User: The target is a carrier domain-containing protein from Streptomycetaceae: MATAEQTAAVPPTDQLSGLIAEVLGVPGAELTEDSGPGVLEAWTSLKHVEVVVVLEEHYGVALSSREIKGITSIAGLRGLLAAKGVAGVAP

The starting minibinder is: SEEILKNPGLTPAARSERAFMLVIEKAKAALRKLRAGETEGDAELIAQMKRLVANYDVGEWGWRVVKKLAAK

Predicted complex (target, then binder):
Amino acid sequence: MATAEQTAAVPPTDQLSGLIAEVLGVPGAELTEDSGPGVLEAWTSLKHVEVVVVLEEHYGVALSSREIKGITSIAGLRGLLAAKGVAGVAP
Amino acid sequence: SEEILKNPGLTPAARSERAFMLVIEKAKAALRKLRAGETEGDAELIAQMKRLVANYDVGEWGWRVVKKLAAK
């Protein structure tokens, strides 16, 4: 049962981290639940705003500037999106 | 709006928070235009953000956003 031995695929059920990885320009495998702005080098302040734009558009939500500044990790972002009624953002 | 920043009833902290909020809203708008392939609207938004940074305390995070966006 040695399937896809060369495929370091991002888990297919983790849509949120896939979107983030695409915006940041990094492999999904580099992301963890603790990844965030100021932690992962590629996750610069501008990239963080770009991530927010992409997520607002994708999920149909709006994040305030206070919420945007307060996001420090993917885990925190999942909690915020779930609180706004977004389904399927848990890992 | 920018006019709220001139309200003498605001504390310095409230003025800074509102200036930061305006910078982030304009940064989002500029990024939406860039992602849509529009170039004229983002230059005006960047100029507006630069004016906010020049006239108000938007915090270090706020001015870093503007600096990086202006550098493309």

Where do they meet?

Reply: Binder helices 2 and 4 cover a mostly helical site. The target offers a hydrophobic patch of Leu46, Val49 and Val53, bordered by acidic Glu50 and Glu56, basic Arg66 and Lys69, and polar Ser45 and Ser65. All structures and binding changes here are computed, and none is confirmed by measurement.

User: The first step is K68Q. Good idea or bad idea for binding?

Reply: Good idea: predicted affinity rises sharply. On helix 4, binder Lys68 rests against target Thr44 and Leu46. Glutamine gives up Thr44 but stays on Leu46 and hydrogen-bonds to its backbone. Shedding a positive charge near backbone NH groups may matter more than the new bond. This variant becomes the incumbent, the design to build on and beat.

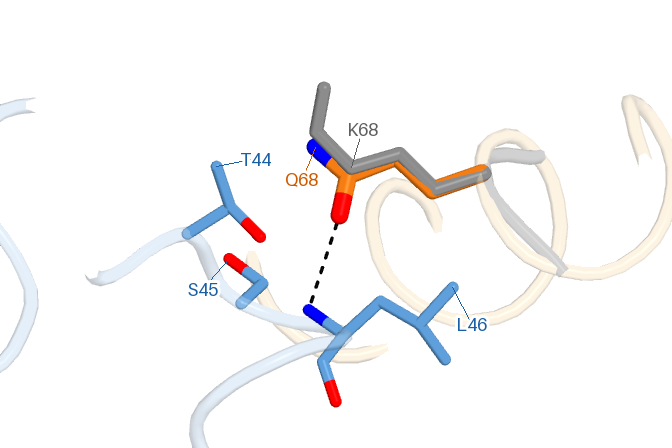
K68Q beside target Thr44, Ser45 and Leu46, with the old side chain gray, the new one orange and target residues blue. Only one of the repeated predictions is pictured each time, with dashes for its possible hydrogen bonds; the discussion ignores those that don't recur across predictions.

User: Would a variant with W61L, W63K and K67A be preferred over the incumbent?

Reply: Yes, it is predicted to bind better. Binder Trp61 touches target Ser45, His48 and Val49 and hydrogen-bonds to Ser45, while the smaller leucine lies against Ser45 and Lys69. Binder positions 63 and 67, also on helix 4, make no lasting target contact before or after. No single substitution can take the credit, and all three carry forward.

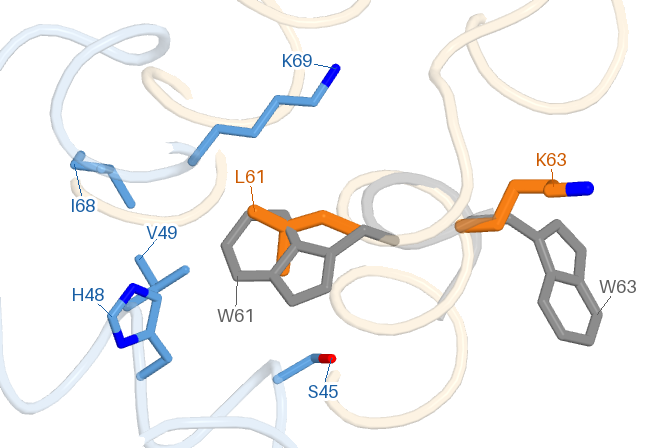
W61L and W63K, with target Ser45, His48, Val49 and Lys69.

User: How does binding shift, if at all, with F20L, R32K and L61A?

Reply: It shifts far downward in the prediction. Binder Phe20 on helix 2 leans on target Ser65 and Lys69, contacts that leucine loses, and binder Ala61 only grazes target Ser45. Binder Lys32 preserves the salt bridge to target Glu56, so lost packing is the likelier cause. The incumbent stays.

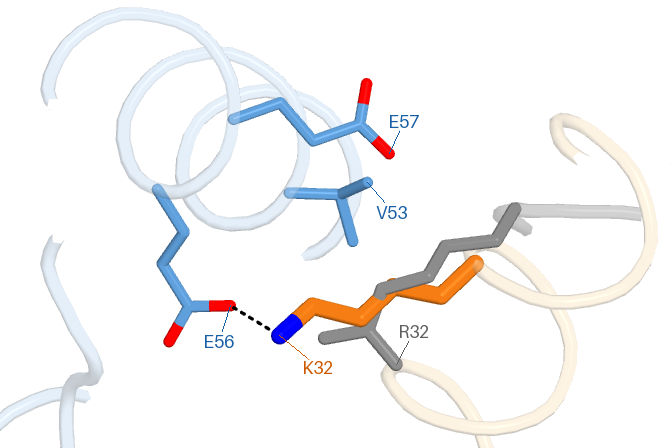
R32K beside target Val53, Glu56 and Glu57.

User: Statement: R35K would impair recognition of the target. True?

Reply: True, predicted recognition is impaired. Binder Arg35 on helix 2 lies against target Glu50 and Val54, forming a salt bridge with Glu50. Lysine pairs with target Glu57 instead. Since the charge is unchanged, arginine's reach and broad guanidinium group probably matter here, and it is retained.

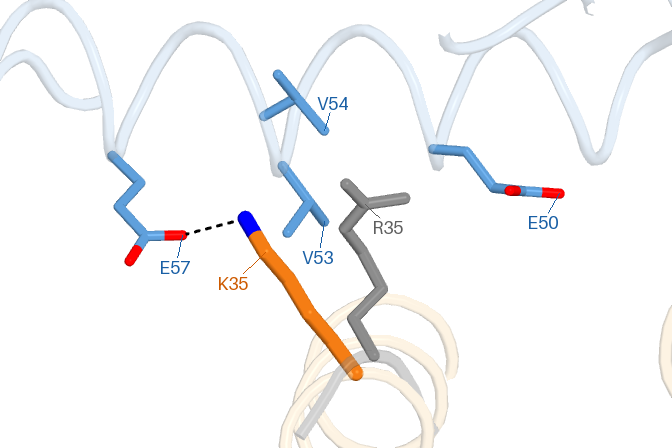
R35K among target Glu50, Val53, Val54 and Glu57.

User: Would A27L count as an affinity-maturing substitution?

Reply: No, it severely erodes predicted affinity. Binder Ala27 on helix 2 just brushes target Val49, and with leucine the complex cannot be modelled reliably. There may be too little room for a larger side chain, though no contacts are available to confirm that. Alanine stays.

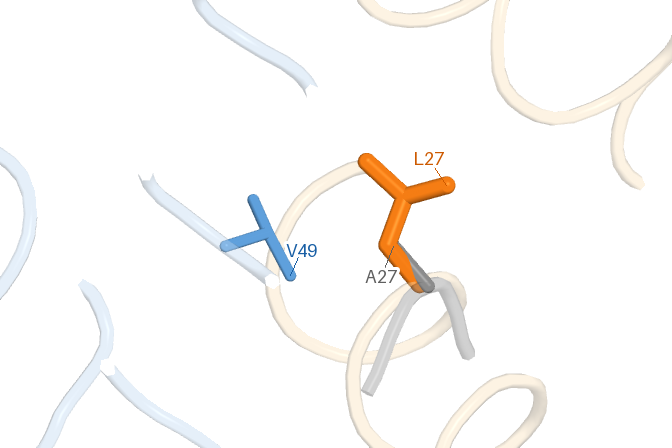
A27L next to target Val49.

User: Do F20W, K28R and R35N together weaken or strengthen the binder's grip?

Reply: They greatly weaken the predicted grip, so the incumbent stands. Binder Trp20 keeps phenylalanine's partners, and Arg28 keeps lysine's salt bridge to target Glu56 and hydrogen bond to the target's Leu63 backbone. Short, neutral Asn35, however, loses target Glu50 and Val54. That is a plausible cause, but the binder also shifts on the site, and any of the three could contribute.

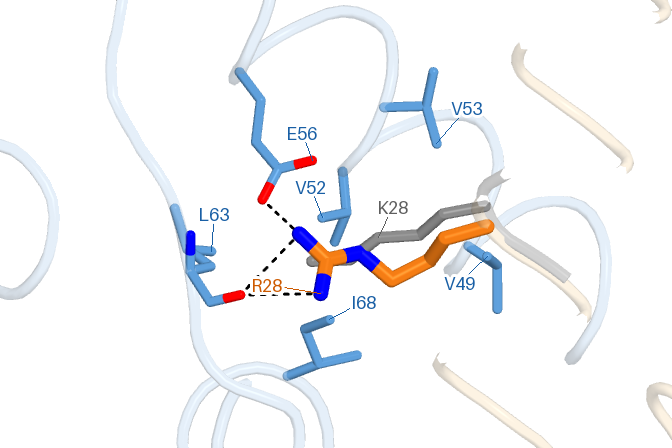
K28R with target Val53, Glu56, Leu63 and Ile68.

User: I24L: good idea or bad idea?

Reply: Neither, really. Predicted binding holds steady. On helix 2, leucine keeps isoleucine's contact with target Ser65 and adds target Ile68, while binder Lys28 loses its backbone hydrogen bond. Gain and loss may cancel, and the incumbent keeps Ile24.

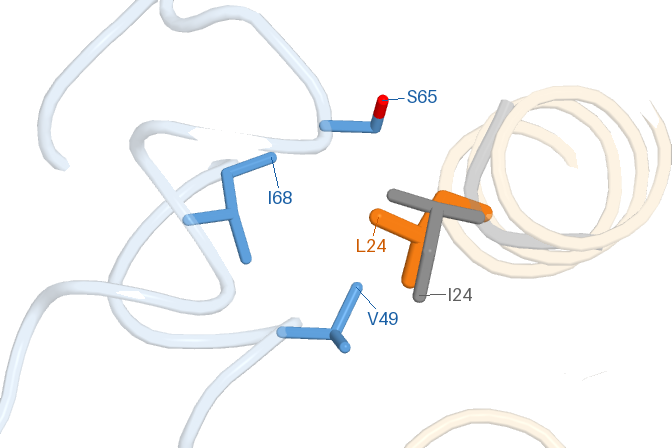
I24L near target Val49, Ser65 and Ile68.

User: Would L31F, R35E and L69I together be preferred over the incumbent?

Reply: No, the incumbent is predicted to bind far better. Binder Leu31 spans target Leu46, Val49 and Glu50, whereas phenylalanine touches only Glu50. Binder Glu35 finds no stable partner, perhaps repelled by target Glu50. Binder Ile69 still meets target Leu46, so suspicion falls mainly on the two helix 2 substitutions.

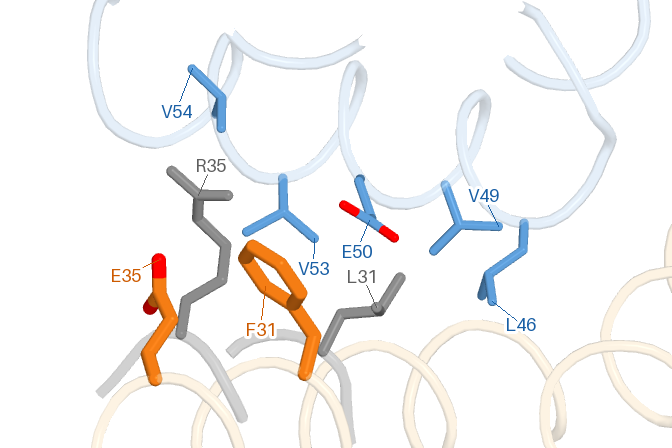
L31F and R35E facing target Leu46, Val49, Glu50 and Val54.

User: Which way, if any, does binding shift with L69Y?

Reply: It doesn't shift appreciably in the prediction. At this helix 4 position, leucine and tyrosine both rest on target Leu46. The ring and hydroxyl find no additional partner, and the binder keeps Leu69.

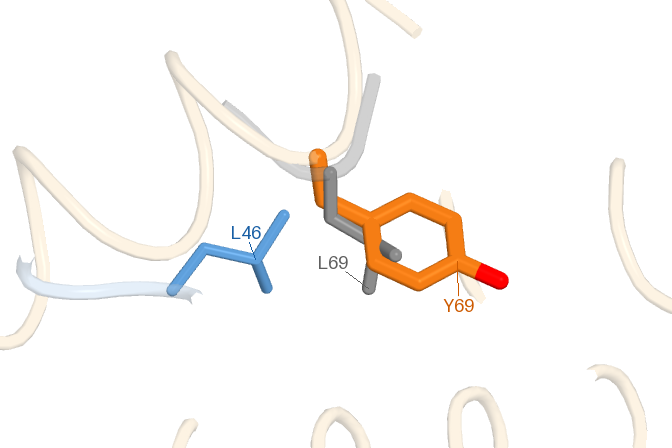
L69Y beside target Leu46.

User: Statement: combining F20Y, Q68M and K72T would impair recognition. True?

Reply: Not true; predicted recognition stays steady. Binder Tyr20 retains the ring's contacts and adds a hydrogen bond to the backbone of target Ser65. Binder Met68 touches target Thr44 and Leu46 but lacks the incumbent glutamine's bonds to the Ser45 and Leu46 backbone. At the binder's tail, Thr72 skims target Leu46, where lysine made fuller contact. These effects may be small or offsetting, and nothing carries forward.

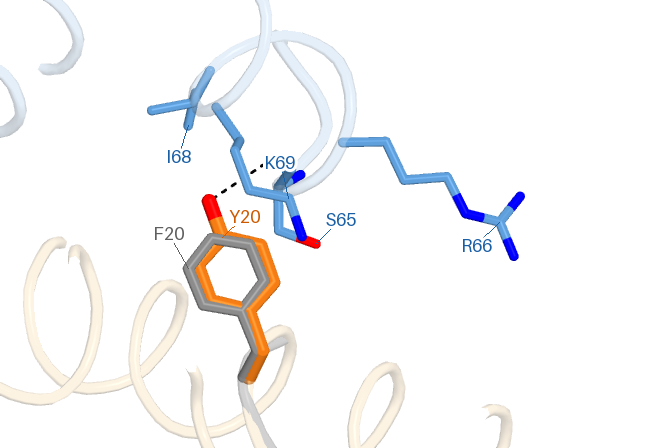
F20Y with target Ser65, Arg66, Ile68 and Lys69.

User: Would a step with R64H, V65W and Q68E mature affinity?

Reply: No, computed affinity erodes badly, and the incumbent remains. Binder position 64 hardly reaches target Ser45 either way. Binder Trp65 keeps valine's contacts with target Ser45 and Val49 and bonds to the Ser45 backbone, a bond that binder Glu68 loses. Farther off, binder Glu17 loses its salt bridge to target Arg66, and binder Leu61 leaves target Lys69. Tryptophan's bulk may disturb how the binder sits, though this step doesn't isolate it.

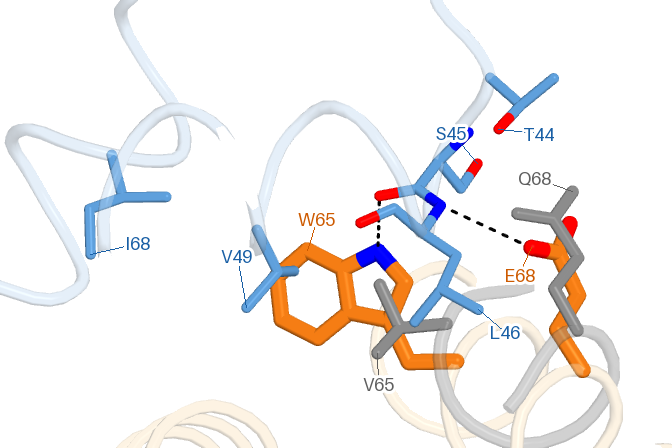
V65W and Q68E near target Thr44, Ser45, Leu46 and Val49.

User: Does Q68S weaken or strengthen the grip?

Reply: Neither, the modelled grip is essentially unchanged. Serine still touches target Leu46 but makes neither of glutamine's backbone hydrogen bonds. Those bonds therefore look dispensable, which suggests that K68Q helps chiefly by removing lysine. Glutamine stays.

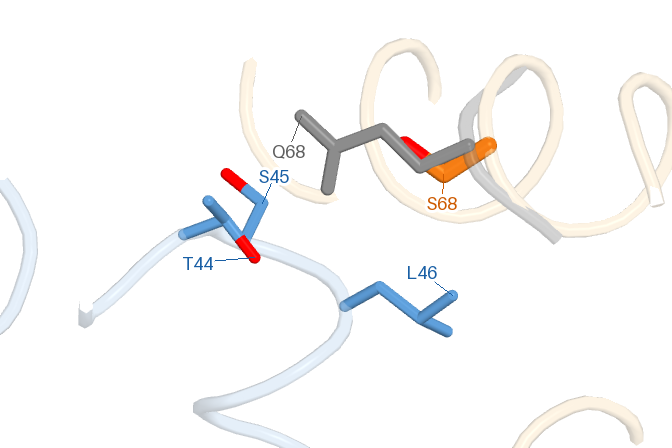
Q68S beside target Thr44, Ser45 and Leu46.

User: Is L61F a good or bad idea for binding?

Reply: Neither; expected binding is about level. Phenylalanine keeps leucine's contacts with target Ser45 and Lys69 and extends to target His48 and Ile68. The contacts don't explain why this wider footprint brings no gain. The incumbent keeps Leu61.

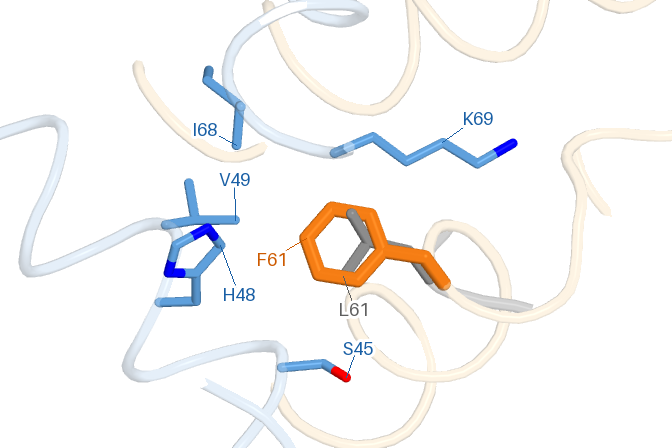
L61F among target Ser45, His48, Ile68 and Lys69.

User: Would a variant with R35T, Q68I and L69F be preferred for engaging the target?

Reply: No, the predictions strongly favor the incumbent. Binder Thr35 loses arginine's hold on target Glu50 and Val54. Binder Ile68 touches target Ser45 and Leu46 without hydrogen bonds, and binder Phe69 stays on Leu46. Losing arginine probably contributes, although the two helix 4 substitutions may add to the cost.

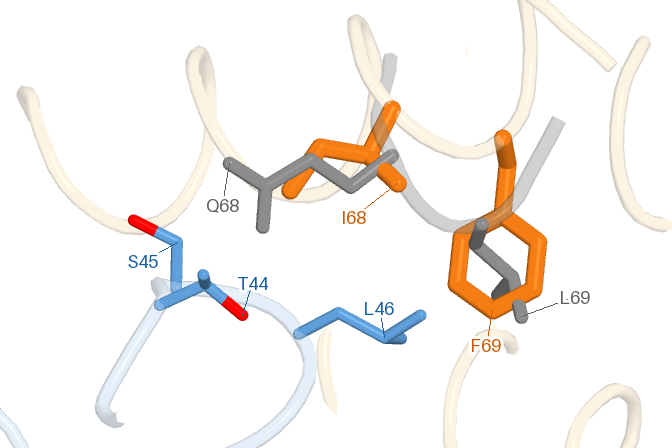
Q68I and L69F with target Thr44, Ser45 and Leu46.

User: How does binding shift, if at all, with Q68E alone?

Reply: No real shift is predicted, so glutamine remains. Glutamate keeps both backbone hydrogen bonds and adds a bond to target Thr44. A negative charge seems acceptable here, which points to R64H, V65W or the combination as the source of the earlier drop.

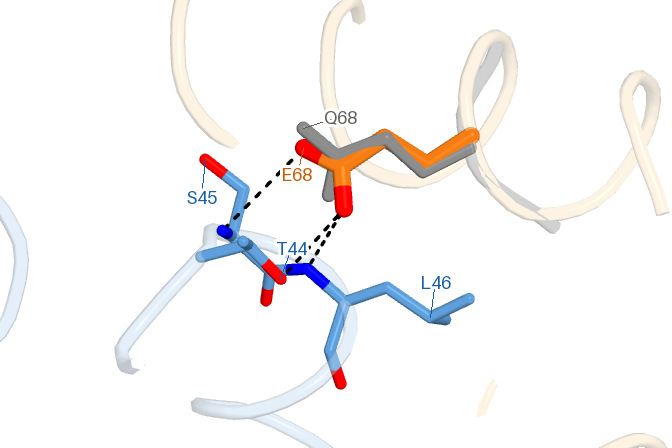
Q68E next to target Thr44, Ser45 and Leu46.

User: Statement: F20R with R35K and L61A would impair recognition. True?

Reply: True, predicted recognition is heavily impaired, and the incumbent is kept. No dependable bound arrangement emerges, so the new contacts are unknown. Binder Phe20 and Leu61 normally both touch target Lys69, and binder Arg35 pairs with target Glu50. Plausibly the variant loosens both regions while bringing a positive charge toward the target's basic edge.

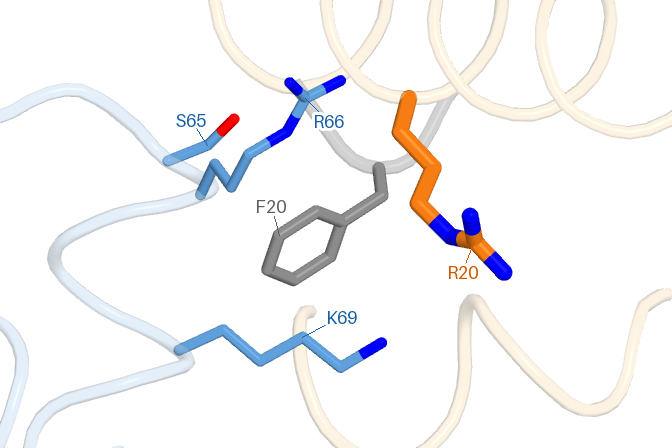
F20R laid onto the incumbent's pose, with target Ser65, Arg66 and Lys69.

User: Would V65I be considered affinity-maturing?

Reply: No, predicted affinity stays flat. On helix 4, isoleucine meets target Ser45 and Val49 just as valine does. The extra carbon seems to fit without adding anything, so valine stays.

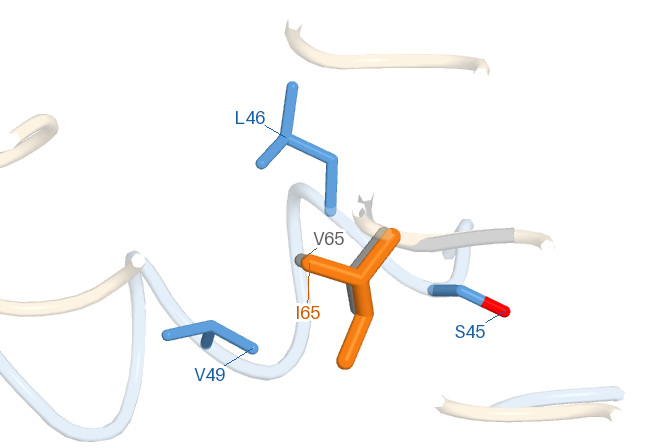
V65I beside target Ser45, Leu46 and Val49.

User: Which design is best overall?

Reply: The one carrying W61L, W63K, K67A and K68Q, which is predicted to bind far better than the start: SEEILKNPGLTPAARSERAFMLVIEKAKAALRKLRAGETEGDAELIAQMKRLVANYDVGELGKRVVAQLAAK

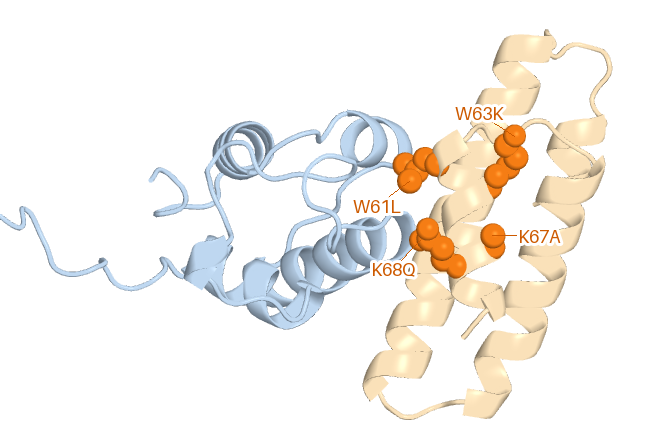
The whole final complex, with the target pale blue, the binder pale orange and side chains that differ from the start as orange spheres.

User: What does this target want from a binder?

Reply: On helix 2, the predictions favor hydrophobic packing flanked by complementary charges. Binder Leu31 covers target Leu46 and Val49, and an aromatic ring at position 20 lies on target Ser65 and Lys69. Binder Glu17 pairs with target Arg66, binder Lys28 and Arg32 with target Glu56, and binder Arg35 with target Glu50. Of these, Arg35 has the clearest support, since even lysine falls short.

On helix 4, they favor leucine or phenylalanine at 61, valine or isoleucine at 65, and leucine or tyrosine at 69. Position 68 accepts glutamine, serine or glutamate about equally.

The predictions argue against lysine at binder position 68, leucine at 27 and replacing Arg35. With less certainty, because the substitutions come in groups, they also disfavor losing the ring at 20, shrinking 61 to alanine, and placing large aromatics at 31 or 65.